Nanobody mutations against a chalcone isomerase domain-containing protein

The target is a chalcone isomerase domain-containing protein from Gammaproteobacteria, possibly one domain of a longer chain. The site combines strands rich in aromatic and greasy side chains with a charged helix face and nearby loops.

Target sequence: MKYLPIIMALTLGGMAPSPAWSQVSFKAVGEGVMSYMFWDLYRAKLATTDGDYQAGEHPVRLTLTYLRDIEASDIVKATFDQWRHLDKAQYVSEYGDTLQGLWPDITEGDSLAFETNEQGVGTFYYNGEKLQTIEQQAFSEAFLAIWLSPNTSEPKLRQKLIGASE

Starting nanobody (118 residues): QVQLVETGGGLVQPGGSLKLSCAASGSDIEPDAYGWYRQAPGKQRELVATMLLSMPLYSEDSVKGRFTISRDNAKNTVYLQMNSLKPEDTAVYYCNARNWYNSGEEYWGQGTQVTVSS

Computed backbone of the complex, before any changes:
């Protein structure tokens, strides 16, 4: 009787389907290191679905792999300072409470990722585990601008992230 | 404008302790980074310790284990706890503050004298 081969074929063809929101296949665009003076803080990596980056495109994934322990409150303060640098200070009052409880304290080697869907809605992940989706597309643009805006405080890091040289 | 005022210097015997304070005032925006520098007579100013946000990033080798940088965000104050002081630690100690990215302004205090002598 051949039922066992059918059962084996059914298990192969019947592998549980991924949830409706199956993970998008991302390809690396570029990466670089964020430093203060001579001390490295994290490595950043940008990915898109085709491995190229055009301003404002989605989906994207930005992954920060930390090279030091960093307290959650420091990440929040750095985010606020970068928004002020970009003339986005209104986001401090708008998103400040949301960010205060969002991220855990970071241990060296941990990752934080921000991934947008095709509509530009972003989700934070900590070591691959979902933290929170922030429904406003405007938040995703403001957050990603910290690294990807032409006016970023770190233009050399931006060049490496978007796959440009120089 | 951020203004930095150092206090806590003075005369102390070898093996003694001092705690320097650096109070920041005059701006709504708190600096991200602080450093303690020192300058002995006839020498160049040297970096002693650095703190970014709440992260101590650096202590100069000759002071490791003896000096500790810390901060109190509620008071906008950075500290340098100096233990096991040696005559070689005699210098004017300066506080420095800045935002951590290059476009931020850099500020210096006037310095406080530390003298380690019998």
């Amino acid at each position: 009787m051949k039922y066992l081969p059918i059962i084996m074929a059914l298990t192969l063809g019947g592998m549980a389907p991924s949830p409706a929101w199956s993970q998008v296949s991302f390809k690396a665009v570029g990466e670089g290191v964020m430093s203060y003076m001579f001390w490295d803080l994290y490595r950043a990596k940008l990915a898109t679905t085709d491995g190229d980056y055009q301003a404002g495109e989605h989906p994207v994934r930005l992954t920060l792999t930390y090279l030091r322990d960093i307290e959650a409150s420091d990440i929040v303060k750095a985010t606020f300072d970068q928004w002020r640098h970009l003339d986005k200070a209104q986001y401090v009052s708008e998103y400040g409470d949301t960010l205060q409880g969002l991220w855990p304290d970071i241990t060296e080697g941990d990752s934080l990722a921000f991934e947008t869907n095709e509509q530009g809605v972003g989700t934070f992940y900590y070591n691959g585990e979902k933290l929170q989706t922030i429904e406003q597309q405007a938040f995703s643009e403001a957050f990603l601008a910290i690294w990807l805006s032409p006016n970023t405080s770190e233009p050399k890091l931006r060049q490496k992230l978007i796959g440009a040289s120089e | 404008q951020v203004q930095l005022v150092e206090t806590g210097g003075g005369l102390v015997q070898p093996g003694g302790s001092l705690k320097l304070s650096c109070a920041a005032s005059g701006s709504d925006i708190e600096p991200d980074a602080y450093g303690w520098y020192r300058q002995a007579p006839g020498k160049q100013r040297e970096l002693v310790a650095t703190m970014l946000l709440s992260m101590p990033l650096y202590s100069e080798d000759s002071v490791k284990g003896r000096f500790t940088i810390s901060r109190d965000n509620a008071k906008n104050t950075v500290y340098l706890q100096m233990n096991s002081l040696k005559p070689e630690d005699t210098a004017v100690y300066y506080c420095n503050a800045r935002n951590w990215y290059n476009s931020g302004e850099e500020y210096w205090g006037q310095g406080t004298q530390v003298t380690v002598s019998s």

All structures and binding changes here were predicted by computer, not measured in the lab. Numbering is sequential along each chain, not Kabat or IMGT.

On the target, the hydrophobic patch included M34, Y36, W39 and L41, while the helix presented D74, K77, A78, D81, Q82 and H85. A script chose the mutations, all in the binder, and each step was compared with the template, meaning the best design up to that point.

1. L52Y+L53F scored about level with the template and was not kept. In CDR2, Y52 lay against target Y36 and L41 just as leucine had, while F53 added target A78 to the D74 and K77 contacts. Binder L47 and M55 gained some packing, but binder Y58 lost its hold on target W39, so gains and losses may have cancelled.

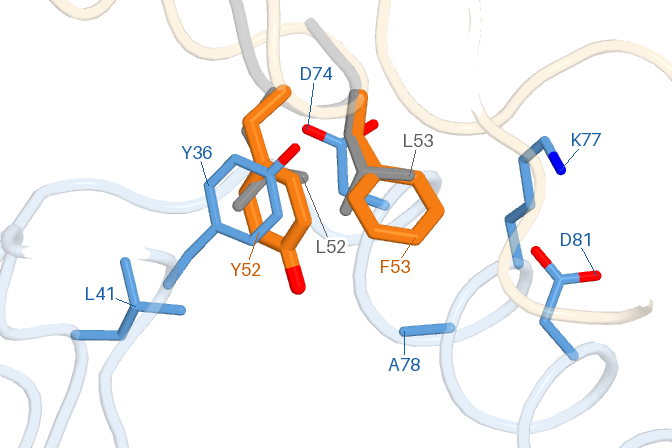
L52Y and L53F near target Y36, L41, D74, K77 and A78, with old side chains in gray, new ones in orange and target residues in blue. The close-ups each come from a single predicted structure, whose polar contacts are dashed; a bond that most other predictions lack is treated as absent in the text.

2. With L53F+R98N the modelled interface improved, and this became the template. F53 again reached target A78, plausibly because a flat ring covers more helix surface. In CDR3, R98 had rested against target Y36, whereas the shorter, neutral N98 hydrogen-bonded to it. Neither mutation was tried alone, so the credit stays with the pair.

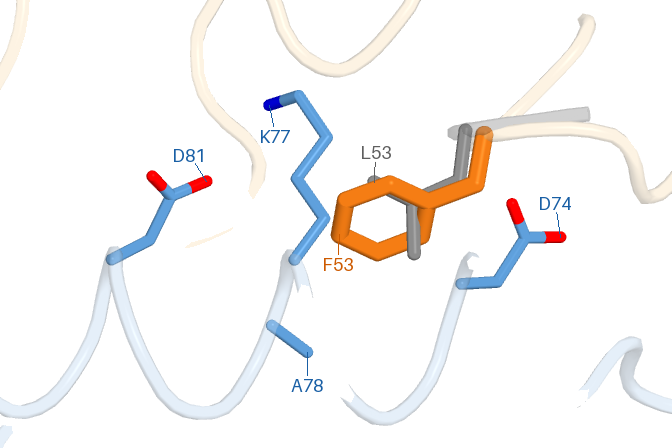
L53F beside target D74, K77, A78 and D81.

3. L57R+W100N underperformed in silico and was dropped. Binder L57 had packed against target W39 and R68. Arginine found the backbone of target F38 but put a positive charge near R68. In CDR3, W100 had covered target M34 and Y36, while asparagine only grazed Y36 and the helix. The pose shifted, perhaps because greasy anchors had turned polar.

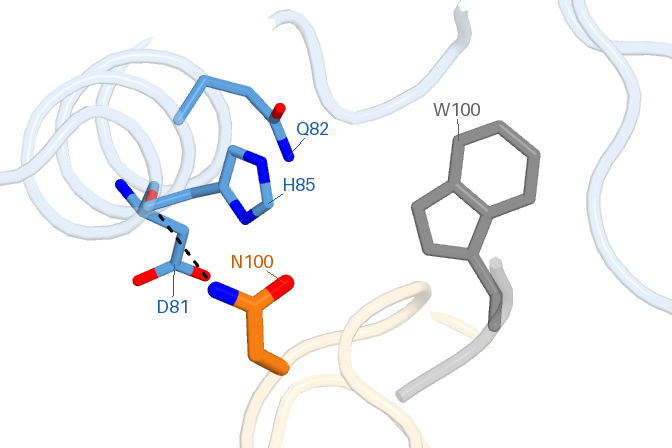
W100N near target D81, Q82 and H85, with the old binder laid onto the new pose.

4. F53L+S54A scored far below the template and was discarded. The binder could no longer be placed reliably. F53 had sat on the target helix, with S54 beside it hydrogen-bonding to target D74 through both side chain and backbone. Leucine at 53 had worked in the starting design, which casts suspicion on the missing serine hydroxyl without proving it responsible.

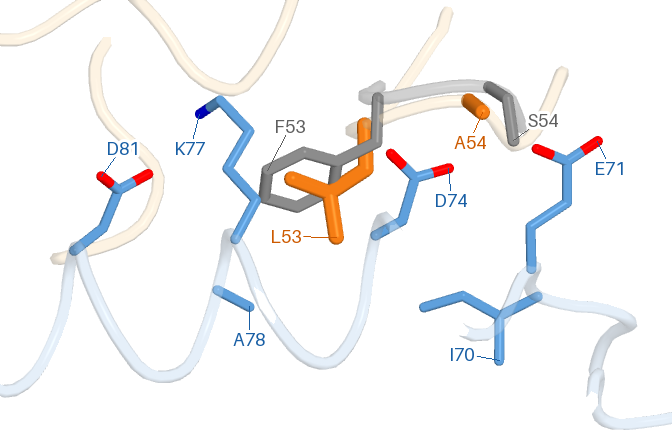
F53L and S54A near target I70, E71, D74, K77, A78 and D81.

5. With A33F the modelled interface deteriorated, so alanine stayed. This CDR1 residue had only brushed target Y36, whereas phenylalanine packed against Y36, M37 and W39. Meanwhile, binder framework residue L47 lost target M37. The added contacts don't explain the decline, though the ring may have crowded its neighbours.

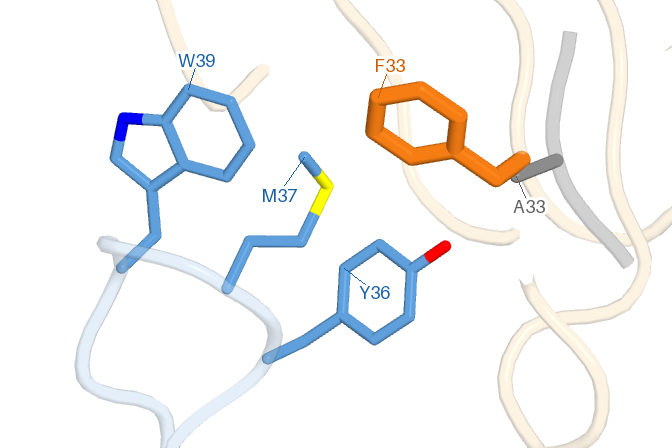
A33F beside target Y36, M37 and W39.

6. F53E+L57R was expected to be a much weaker binder and was rejected. No dependable pose emerged. Glutamate replaced the ring on the helix, where it would sit near acidic target D74 and D81, and arginine again replaced the leucine beside target W39 and R68. Like-charge repulsion and lost packing were plausible at both positions.

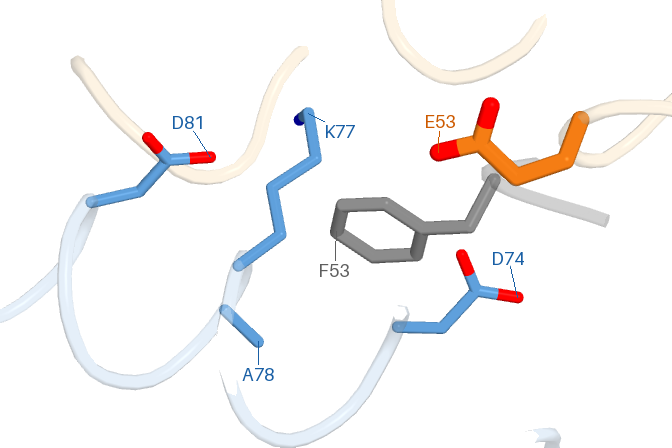
F53E near target D74, K77, A78 and D81.

7. D32N+S103R outperformed the template in silico and replaced it. In CDR1, D32 had formed a salt bridge with target K77 but sat close to negatively charged target D81. Asparagine gave up the bridge and hydrogen-bonded to D81 instead. In CDR3, S103 had no lasting contact, while arginine reached target E154 for a salt bridge. Both changes suited the acidic surroundings, and either could have driven the gain.

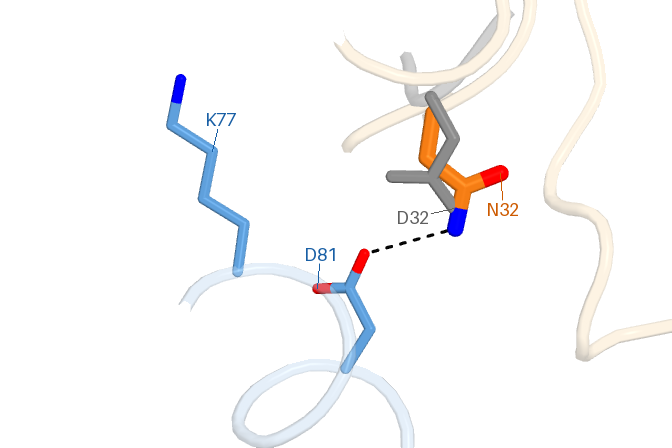
D32N beside target K77 and D81.

8. Y101F scored above the template and was carried forward. The CDR3 tyrosine had packed against target D81, Q82, H85 and S153. Phenylalanine traded the H85 packing for A78 while keeping the backbone hydrogen bond to H85, and binder W100 picked up target S35. As the only mutation, it earned the credit. Losing the hydroxyl probably let the ring settle closer to the small, nonpolar A78.

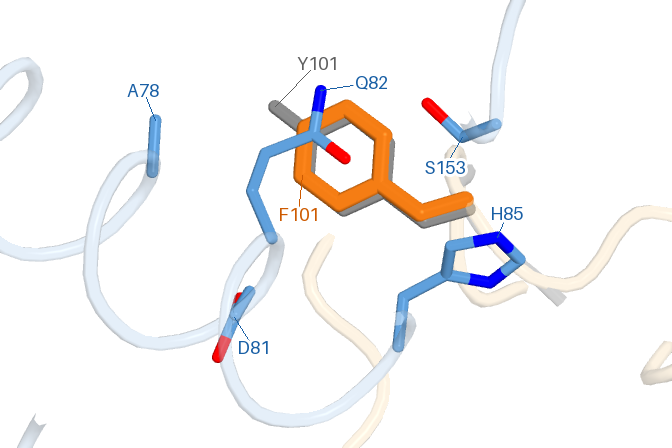
Y101F among target A78, D81, Q82, H85 and S153.

9. The modelled interface deteriorated sharply with L52V+F53R, which was set aside. Valine still touched target Y36, as leucine had. R53 stayed on target K77 and made a salt bridge with D81, but abandoned D74 and A78. Binder N98 also lost its hydrogen bond to target Y36, and binder F101 left A78. The new charge pair apparently could not make up for this wider disturbance.

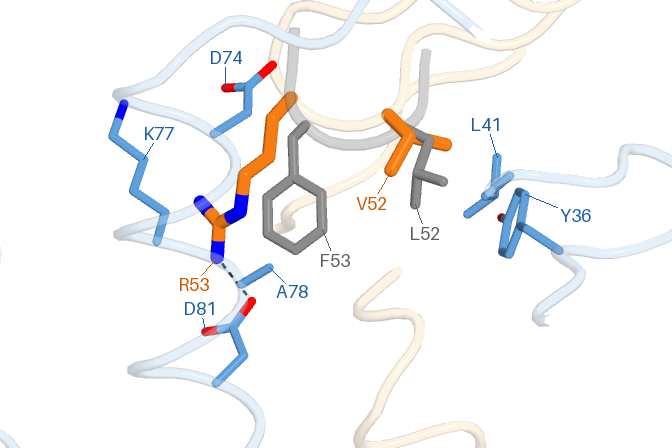
L52V and F53R near target Y36, L41, D74, K77, A78 and D81.

10. E30T+W100M was expected to be a stronger binder and became the template. Position 30 in CDR1 had no steady contact before or after. W100 had spanned target M34, S35, Y36 and L41, but methionine kept only Y36, while binder F101 took over M34. The contacts offer no clear explanation. A flexible, still hydrophobic side chain may have made room for F101, or removing a negative charge may have helped near this acidic site.

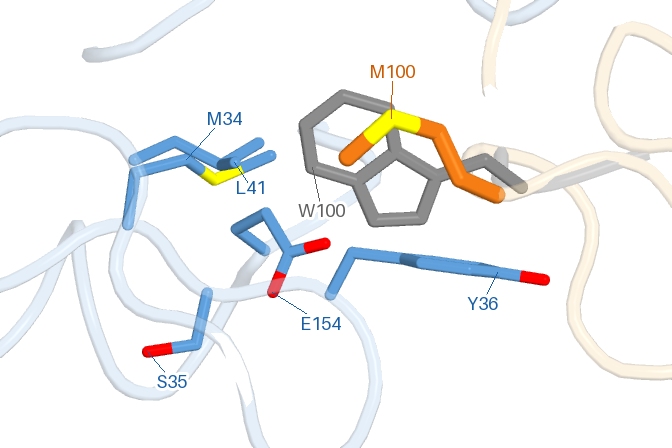
W100M near target M34, S35, Y36, L41 and E154.

11. N32R+N102Y scored below the template and was not adopted. R32 replaced the hydrogen bond to target D81 with a salt bridge, but it pressed against target K77 and approached R84, both positive. In CDR3, Y102 leaned on R84, giving up asparagine's hydrogen bond to target H85. Repulsion or that lost bond could have outweighed the bridge.

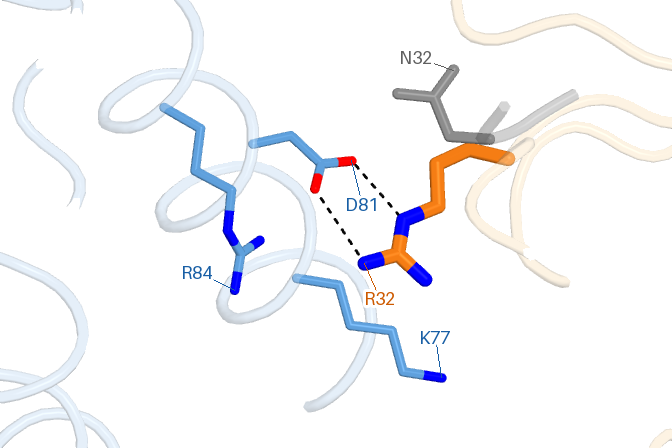
N32R beside target K77, D81 and R84.

12. Y58I+N98G underperformed in silico, leaving the template unchanged. In CDR2, Y58 had only skimmed target W39, and isoleucine made no steady contact. Glycine removed the hydrogen bond from position 98 to target Y36 and may have loosened CDR3. Binder L47 also came off target M37 and W39, and new contacts elsewhere seemingly failed to compensate.

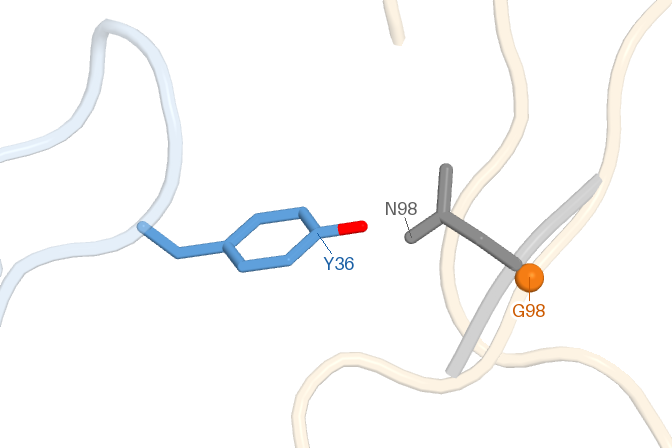
N98G beside target Y36.

13. N32R+L52R was expected to be a far weaker binder and was discarded. It gave no trustworthy pose. N32 had hydrogen-bonded to target D81, and L52 had nestled against target Y36 and L41. Since R32 had still allowed a pose in step 11, a charge forced into the hydrophobic patch at 52 was the likelier cause.

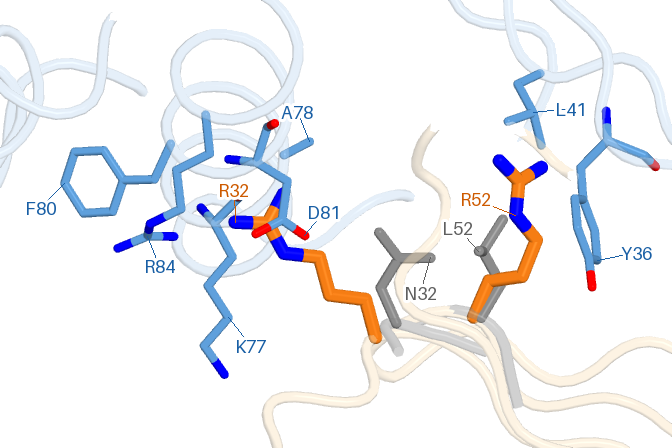
N32R and L52R near target Y36, L41, K77, D81 and R84, with the variant laid onto the earlier design's pose.

14. L52Y+Y58F scored far below the template and was dropped. Y52 kept leucine's contacts with target Y36 and L41, and F58 grazed target W39 as tyrosine had. Such similar contacts don't account for the fall. L52Y had been part of a neutral pair in step 1, so Y58F or the changed background may have mattered.

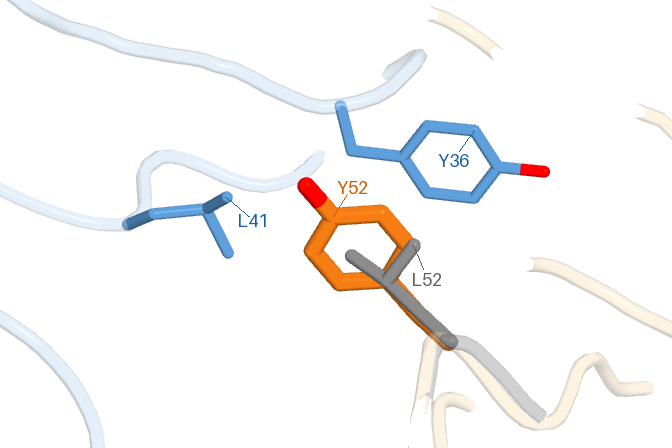
L52Y beside target Y36 and L41.

15. L52D+R103M underperformed badly in silico and was rejected. No convincing pose remained. Aspartate replaced the leucine packed against target Y36 and L41, where a charge would be costly to bury, and methionine could not keep arginine's salt bridge to target E154. Their separate effects were unresolved.

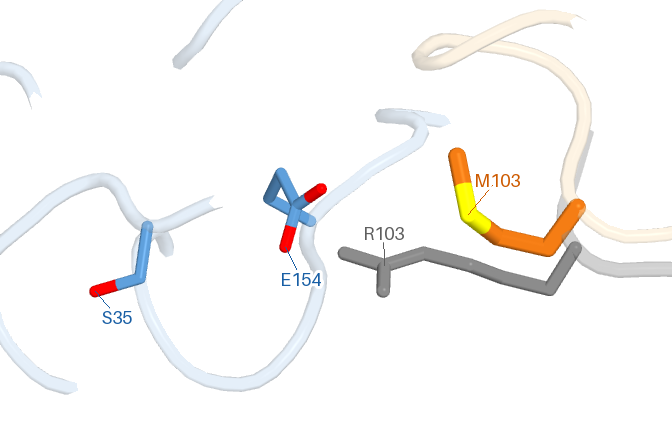
R103M near target S35 and E154, with the variant laid onto the earlier design's pose.

The best design overall came from step 10 and carried E30T+D32N+L53F+R98N+W100M+Y101F+S103R. It scored far above the starting nanobody, with a confidently predicted interface.

Final nanobody: QVQLVETGGGLVQPGGSLKLSCAASGSDITPNAYGWYRQAPGKQRELVATMLFSMPLYSEDSVKGRFTISRDNAKNTVYLQMNSLKPEDTAVYYCNANNMFNRGEEYWGQGTQVTVSS

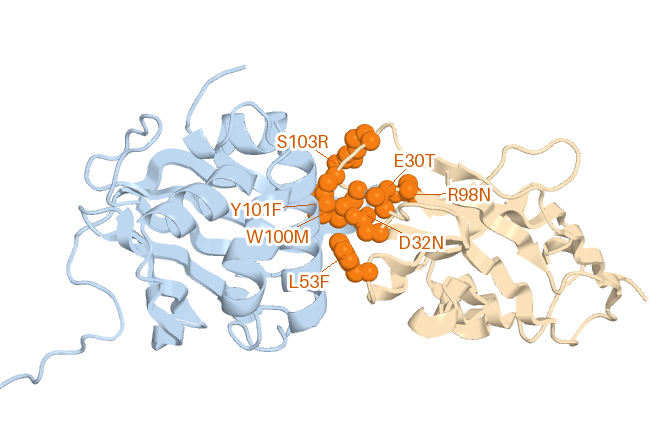
The whole final complex, with the target in pale blue, the binder in pale orange and side chains that differ from the start as orange spheres.

For this target, the predictions favored moderately sized, uncharged side chains over the hydrophobic patch around Y36, W39 and L41. Binder L47, T50, L52, M55, L57 and M100 supplied that cover, with a small alanine at 33 and N98 hydrogen-bonding to target Y36. Against the helix, they favored phenylalanine at binder 53 and 101, both reaching target A78. Short polar residues suited the helix's polar groups, with binder S54 at target E71 and D74, N32 at D81 and N102 at H85. Binder R103 provided a salt bridge to target E154.

The predictions argued against charges at binder 52, 53 or 57, arginine at 32, a bulky ring at 33, and stripping the hydrogen-bonding side chains from 54, 98 or 102. Most of these lessons came from paired mutations, and only A33F and Y101F were tested alone. Extra contacts or a new salt bridge did not by themselves guarantee a better modelled interface.